A minibinder for a GatB/YqeY domain-containing protein

An arginine, whose long side chain offers both a positive charge and a surface to rest against, marks one end of this mostly helical site. The target is a GatB/YqeY domain-containing protein from a Gemmatimonadales bacterium, and the binder is a 63-residue helical miniprotein. All structures and binding effects here are computed, and none is an experimental finding.

Target sequence: MVGVLLRVSTPSTLVTVFPEPFPHRSRGIVSASLRTQLQEALNQARRDRDRLRVSVLSTTLSEVRNREIELGREATEEEVQAVLARAQKQRRETAEQMTSAGRPELGEKETQEAAILAEFLPEPLEESEVRARVRESIQEGVTEMGPLMGRLMPLIRGRFDGKEANRIVREELARDG

Starting binder: DLDPEEKQEILIEKLYDMARQGKNLKGVAKMLRRMDWSQFSEENRKEIKEVKEIVKAKKKKKR

Folding the sequences together gives this model.
């Protein structure tokens, strides 16, 4: 009797039994994490036999795992988003290179893959939105490049180009204060 | 535990990734030339040709 009860208490069953049965209001949860969304989309793409989506999503999840190995921990939502944004940028750049090399059909394939990744990224910010946030920070007294970029980067990661954000910050700091 | 086609697809995905990153393009090109692709499906062989094209374009960009 006792030995059987100990085996029934194996971790997999007990973990399943202990999900939060009620929302814990001190945590305002929750859409599924981005990693979970990617995994579910991959599973669906395999069922659909959508070879292109399977390739993109499986490669991206592998990149997330590689990033987590480098970090020594699970990636945060921001870090997963950064992997997606880098993967999308890489494909857009390859698309441009294929088109310039006289292979527009391969460029179009890369563009389609970038569009798949975009489904999981927030909408890009417009330059005017980034500029407004920069001005707001300056009005709050943040008037040096490093602190201003440090304040801005979490807001724009995966939604706006960092070099362009740097340019905008330089322009706004150069204005009369 | 993977069947042969799944192994082929995984290898091709890795080759695409290496080609896009632009790292060790000579090594990727060497692997593409030296491996026996005749046992790969027609679709997977088509994708190998696509990886070769990416490598060529990336090499020109890299100098």
């Amino acid at each position: 009797m006792v030995g059987v009860l100990l085996r029934v208490s194996t971790p997999s069953t007990l973990v399943t039994v202990f999900p939060e049965p009620f929302p814990h209001r001190s945590r305002g949860i929750v859409s599924a994490s981005l990693r979970t969304q990617l995994q579910e989309a991959l599973n669906q793409a395999r069922r659909d036999r959508d070879r292109l989506r399977v390739s993109v999503l499986s490669t991206t999840l592998s990149e997330v795992r590689n990033r987590e190995i480098e970090l020594g921990r699970e990636a945060t939502e921001e870090e997963v988003q950064a992997v997606l944004a880098r993967a999308q940028k890489q494909r857009r750049e390859t698309a441009e290179q294929m088109t310039s090399a006289g292979r527009p059909e391969l460029g179009e394939k890369e563009t389609q893959e970038a569009a798949i990744l975009a489904e999981f990224l927030p909408e890009p910010l417009e330059e005017s939105e980034v500029r407004a946030r920069v001005r707001e920070s300056i009005q709050e007294g943040v008037t040096e490049m490093g602190p201003l970029m440090g304040r801005l980067m979490p807001l724009i990661r995966g939604r706006f180009d960092g070099k362009e954000a740097n340019r905008i910050v330089r322009e706004e700091l150069a204005r009369d204060g | 535990d993977l069947d042969p086609e799944e192994k082929q697809e995984i290898l091709i995905e890795k080759l695409y990734d290496m080609a896009r990153q632009g790292k060790n393009l000579k090594g990727v090109a060497k692997m593409l030339r030296r491996m026996d692709w005749s046992q790969f499906s027609e679709e997977n062989r088509k994708e190998i040709k696509e990886v070769k094209e990416i490598v060529k374009a990336k090499k020109k960009k890299k100098r």

That arginine is the target's R51, and the binder meets the site with helices 1 and 3. Every swap is made in the binder, and each mutant is compared with the reference, meaning the best design so far.

1. E to N at position 53 has a strongly positive predicted binding outlook. On helix 3, E53 lies against the target's R103 and L106 and forms a salt bridge with R103; asparagine keeps only the L106 contact. The target's K109 loses its bonds to the binder's Y16 and E50 but pairs with E13. A short, neutral side chain may let the helices settle better, though the contacts do not fully explain the gain. This mutant becomes the reference.

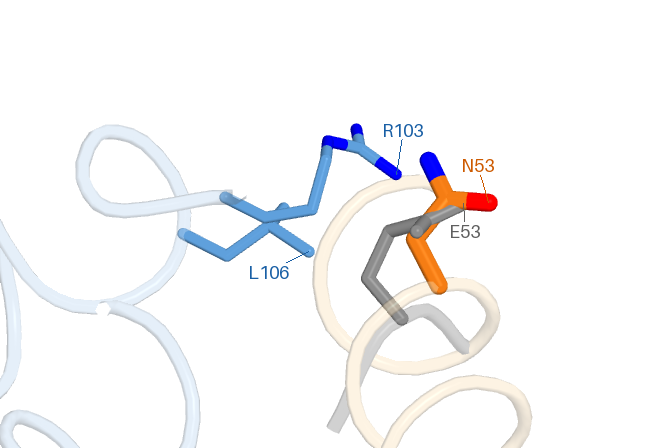
E to N at position 53 beside the target's R103 and L106, with the old side chain gray, the new one orange and target residues blue. Dashes in these pictures mark polar contacts in a single prediction; only those that persist from model to model count as bonds in the text.

2. Built into the reference, D to E at position 17 with N to R at 53 is predicted to loosen binding greatly. No reliable bound structure emerges. D17, on helix 1, already sits near the target's negative E63, and a longer acid might worsen that repulsion. Arginine at 53 could likewise repel the target's R103. Either swap may be responsible.

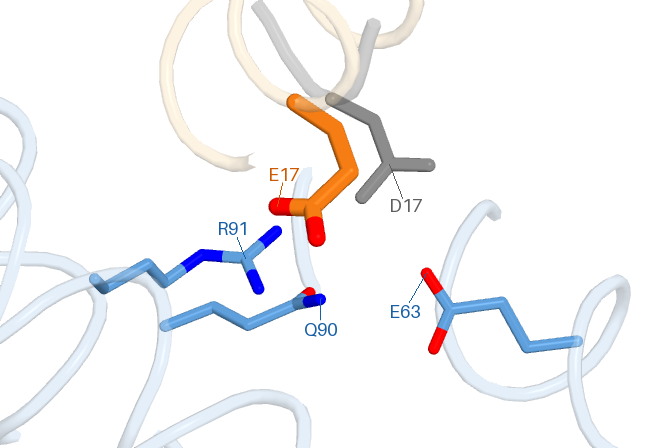
D to E at position 17, overlaid on the earlier pose near the target's E63, Q90 and R91.

3. Q to L at position 21 with A to Q at 57 makes for a much worse predicted binder. The model cannot place it with confidence. Q21 only grazes the target's Q90, while A57 rests on the target's M98. A polar amide may suit that greasy neighbour poorly, but the swaps cannot be judged separately.

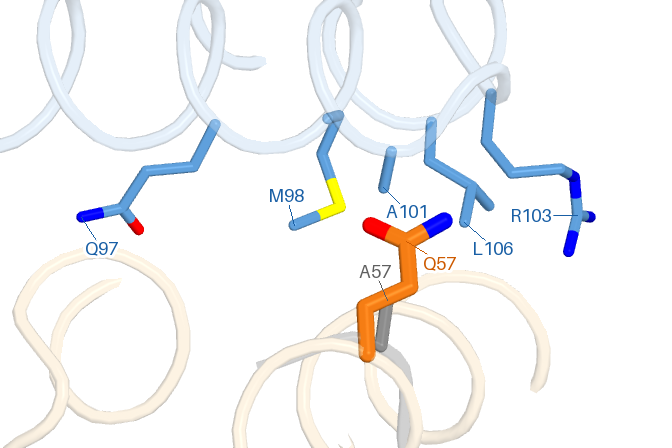
A to Q at position 57, overlaid on the earlier pose by the target's M98, A101 and R103.

4. For Y to E at position 16, the computed verdict is strongly destabilizing for binding. The helix 1 tyrosine lies against the target's K109, and glutamate leaves the pose uncertain. An acid beside a lysine looks attractive, but the broad ring probably supplies packing that charge cannot replace.

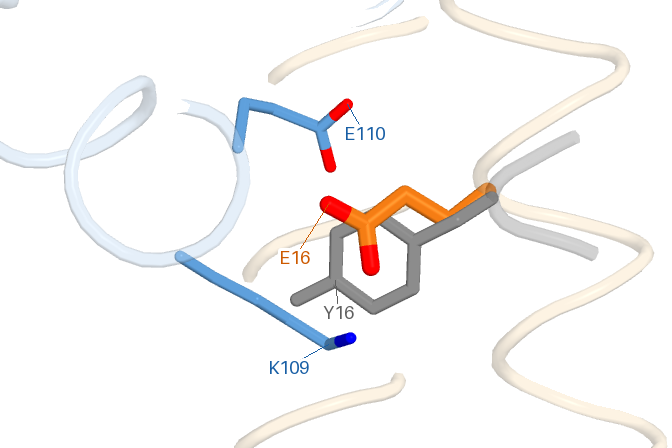
Y to E at position 16, overlaid on the earlier pose beside the target's K109 and E110.

5. The predicted outlook for E to L at position 13 is strongly negative. E13, midway along helix 1, touches the target's S55 and T59 and forms salt bridges with its R91 and K109, despite the nearby acid E113. Leucine cannot pair with those positive charges, which may be why no convincing pose appears.

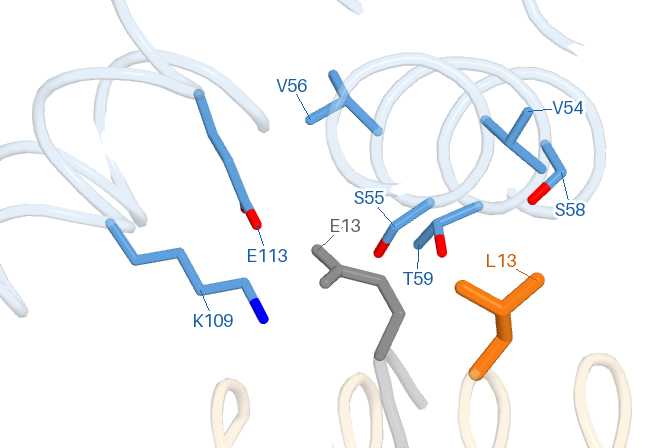
E to L at position 13 among the target's S55, T59, K109 and E113.

6. Introducing R to Y at position 20 with E to V at 47 sharply weakens predicted binding. R20 lies along the target's Q90, R91 and E110 and pairs with its acids E110 and E113, whereas E47 only brushes the target's K109. The mutant has no dependable pose. Losing the arginine's salt bridges is the likelier cause, but neither swap is tested alone.

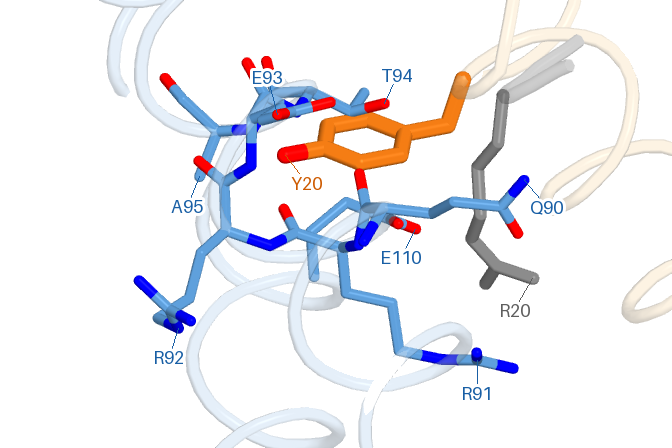
R to Y at position 20, overlaid on the earlier pose near the target's Q90, R91 and E110.

7. Against this target, E to L at position 6 gives a far poorer binder in the model. Near the start of helix 1, E6 touches the target's V54 and R46 and makes a salt bridge with R46. Leucine holds no lasting contact, even with the hydrophobic valine, suggesting that charge secures this end of the helix.

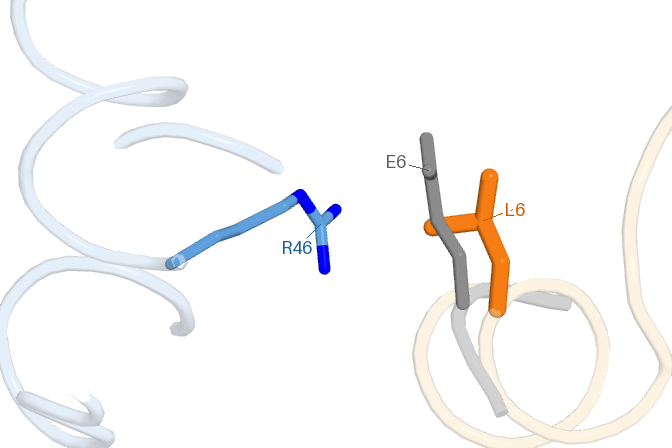
E to L at position 6 near the target's R46, with the old binder overlaid on the new pose.

8. E to Y at position 13 is judged heavily destabilizing for the modelled complex. As with leucine, the binder finds no trustworthy placement. Tyrosine can hydrogen-bond, but it is bulky and uncharged, so the lost pairing with the target's R91 and K109 is again a plausible cause.

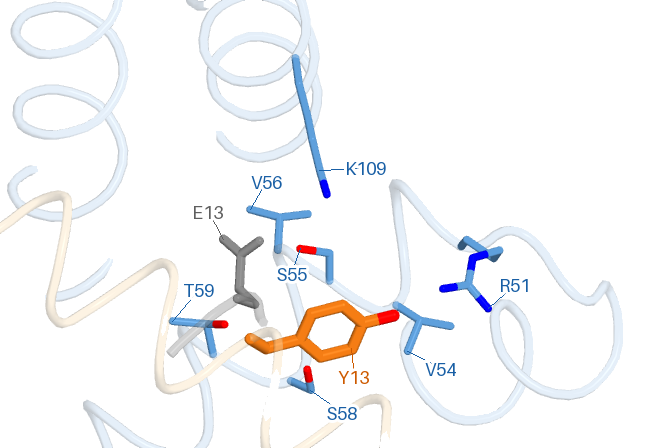
E to Y at position 13 near the target's S55, T59 and K109.

9. For E to D at position 9, the predicted outlook is positive. On helix 1, E9 both leans on the target's R51 and pairs with its charge; aspartate keeps just the salt bridge. The binder's K58 regains a hydrogen bond to the target's T94, while E6 stops packing against the target's R46. The shorter acid may hold its salt bridge with less loss of flexibility. This mutant is the new reference.

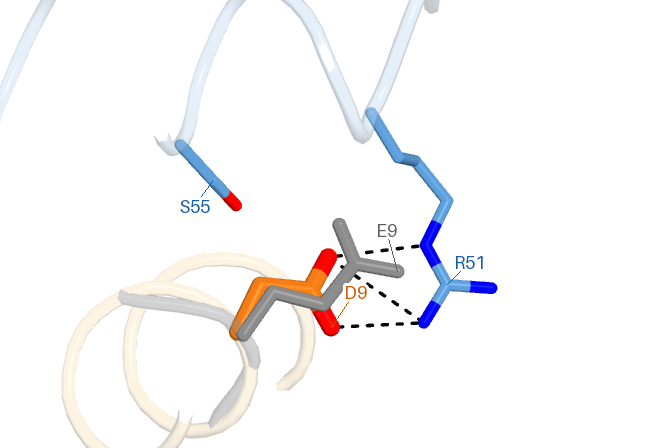
E to D at position 9 beside the target's R51 and S55.

10. Placed in this reference, I to M at position 54 is expected to loosen binding. The helix 3 isoleucine sits against the target's M98. Methionine reaches the target's T94 as well, but the binder's K58 loses its hydrogen bond to that threonine. Extra reach need not help, and the stiffer, branched side chain may simply fit better.

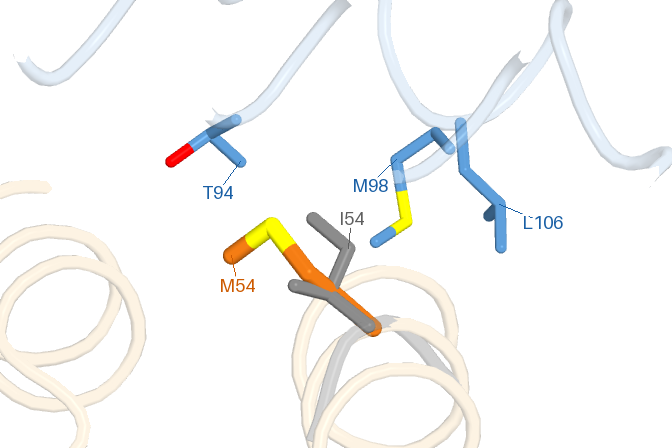
I to M at position 54 near the target's T94, M98 and L106.

11. E to D at position 5 with K to A at 14 makes for a much weaker predicted binder. E5 rests on the target's R51 and forms a salt bridge with it, while K14 hardly meets the target's T59. Both are on helix 1, and with no credible pose for the mutant, the contacts cannot apportion the loss.

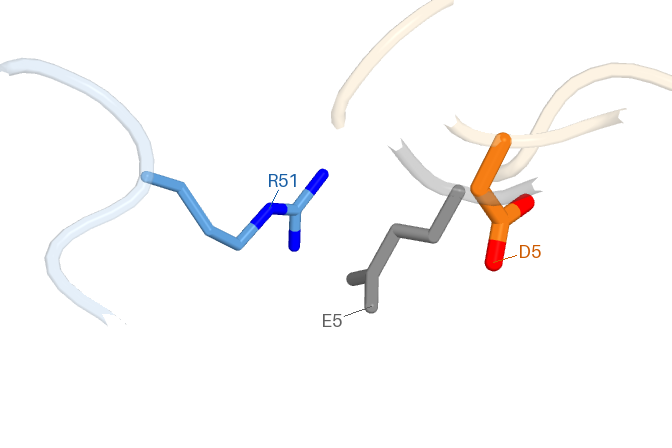
E to D at position 5, overlaid on the earlier pose beside the target's R51.

12. The computed verdict on V to E at position 28 with M to E at 31 is severely destabilizing for binding. Neither helix 2 residue touches the target consistently, yet the pose becomes unreliable. Replacing hydrophobic side chains with charges may disturb the binder's own fold.

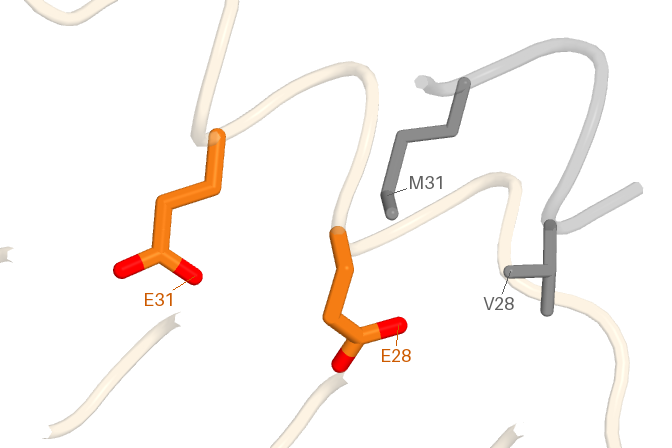
V to E at position 28 and M to E at 31, overlaid on the earlier pose, with no target residue close enough to draw.

13. M to L at position 18 with M to E at 31 has a very unfavourable predicted outlook. Neither position holds a target contact before or after, but the interface rearranges. The binder's E50 and N53 leave the target's L106, and its R20 trades packing on the target's E110 for T94. The effect appears indirect. Glutamate at 31, shared with the previous mutant, is a suspect but is never isolated.

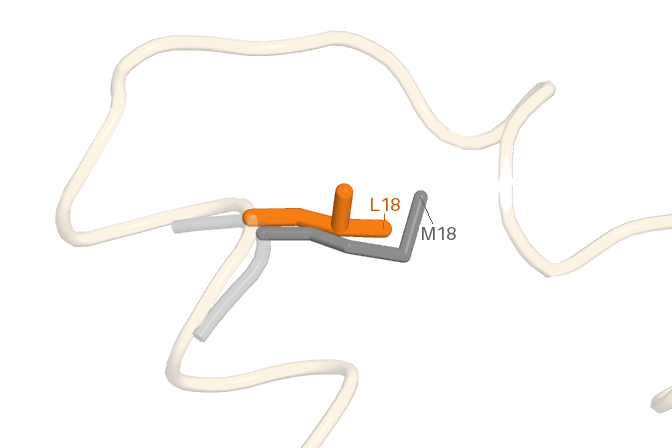
M to L at position 18, with no target residue close enough to draw.

14. Added to the reference, E to D at position 50 with A to I at 57 tightens predicted binding. Either acid at 50 rests on the target's L106. Isoleucine keeps alanine's contact with the target's M98 and extends to its A101 and R103, although the binder's K58 loses its bond to the target's T94. Fuller hydrophobic coverage is a reasonable explanation, but the credit belongs to the pair. Both swaps enter the reference.

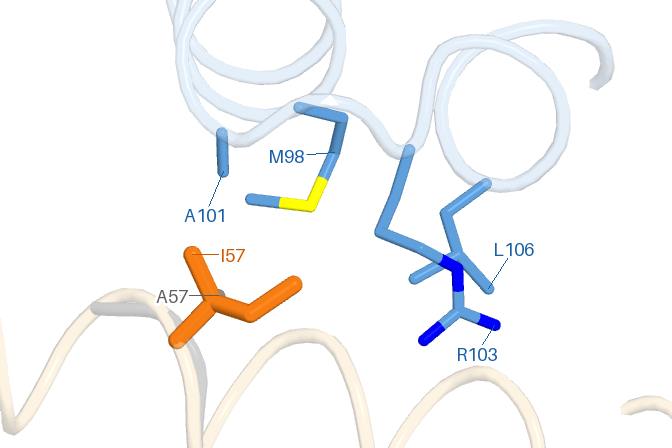
A to I at position 57 by the target's M98, A101 and R103, with the old binder overlaid on the new pose.

15. E to R at position 13 yields a far worse binder in the prediction. Arginine touches and hydrogen-bonds to the target's S55, but the salt bridges with its R91 and K109 vanish. The binder shifts, parting its E5 and E6 from the target's R51 and R46. Together with leucine and tyrosine, this points to a need for negative charge here.

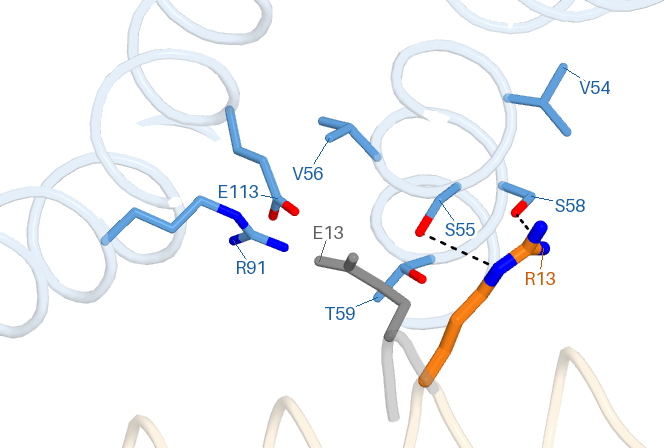
E to R at position 13 among the target's S55, T59, R91 and E113.

16. E to D at position 5, alone, is computed to be roughly neutral for binding. Aspartate only skims the target's R51, giving up glutamate's packing and salt bridge, perhaps tolerably because the binder's D9 and E43 also pair with that arginine in the reference. This casts suspicion on the alanine in mutant 11, though the reference has changed since. E5 stays.

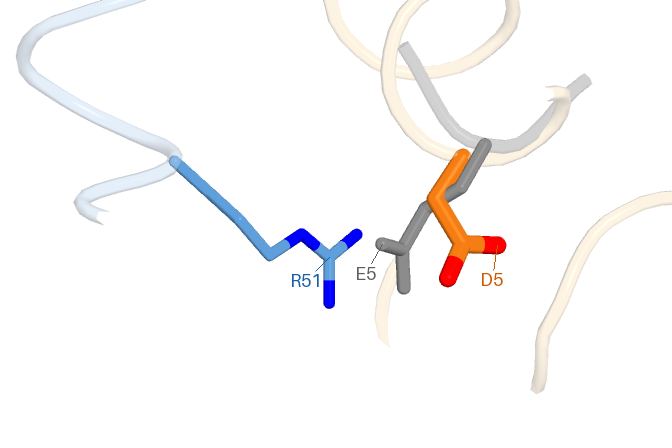
E to D at position 5 beside the target's R51.

The best design is mutant 14, carrying D9, D50, N53 and I57. It is predicted to bind far better than the start, with a confidently modelled interface.

Final binder: DLDPEEKQDILIEKLYDMARQGKNLKGVAKMLRRMDWSQFSEENRKEIKDVKNIVKIKKKKKR

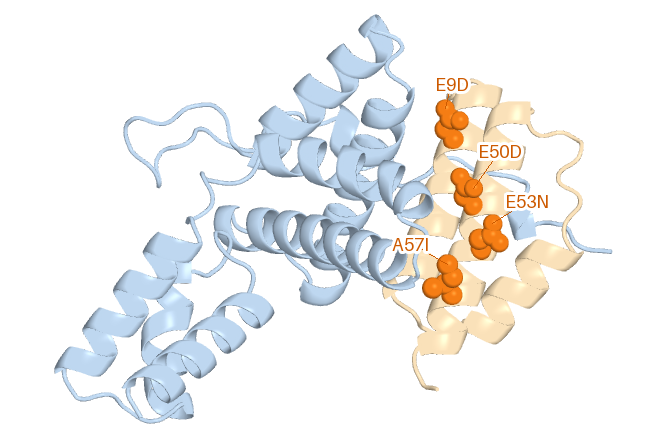
The final complex, with the target pale blue, the binder pale orange and side chains that differ from the start as orange spheres.

The predictions favor a binder whose helix 1 answers the target's charges: glutamate at 6 for R46, aspartate at 9 for R51, and glutamate at 13 for R91 and K109. They also favor keeping tyrosine at 16 against the target's K109 and, less certainly, arginine at 20 for its E110 and E113. Position 5 accepts either acid.

On helix 3, the models prefer a small, neutral asparagine at 53 against the target's L106 and isoleucine at 54 against its M98. Isoleucine at 57 and aspartate at 50 are supported as a pair. The swaps to avoid are those that remove the negative charge at 6 or 13, replace the ring at 16 with an acid, put methionine at 54 or, probably, add charge at the hydrophobic positions of helix 2.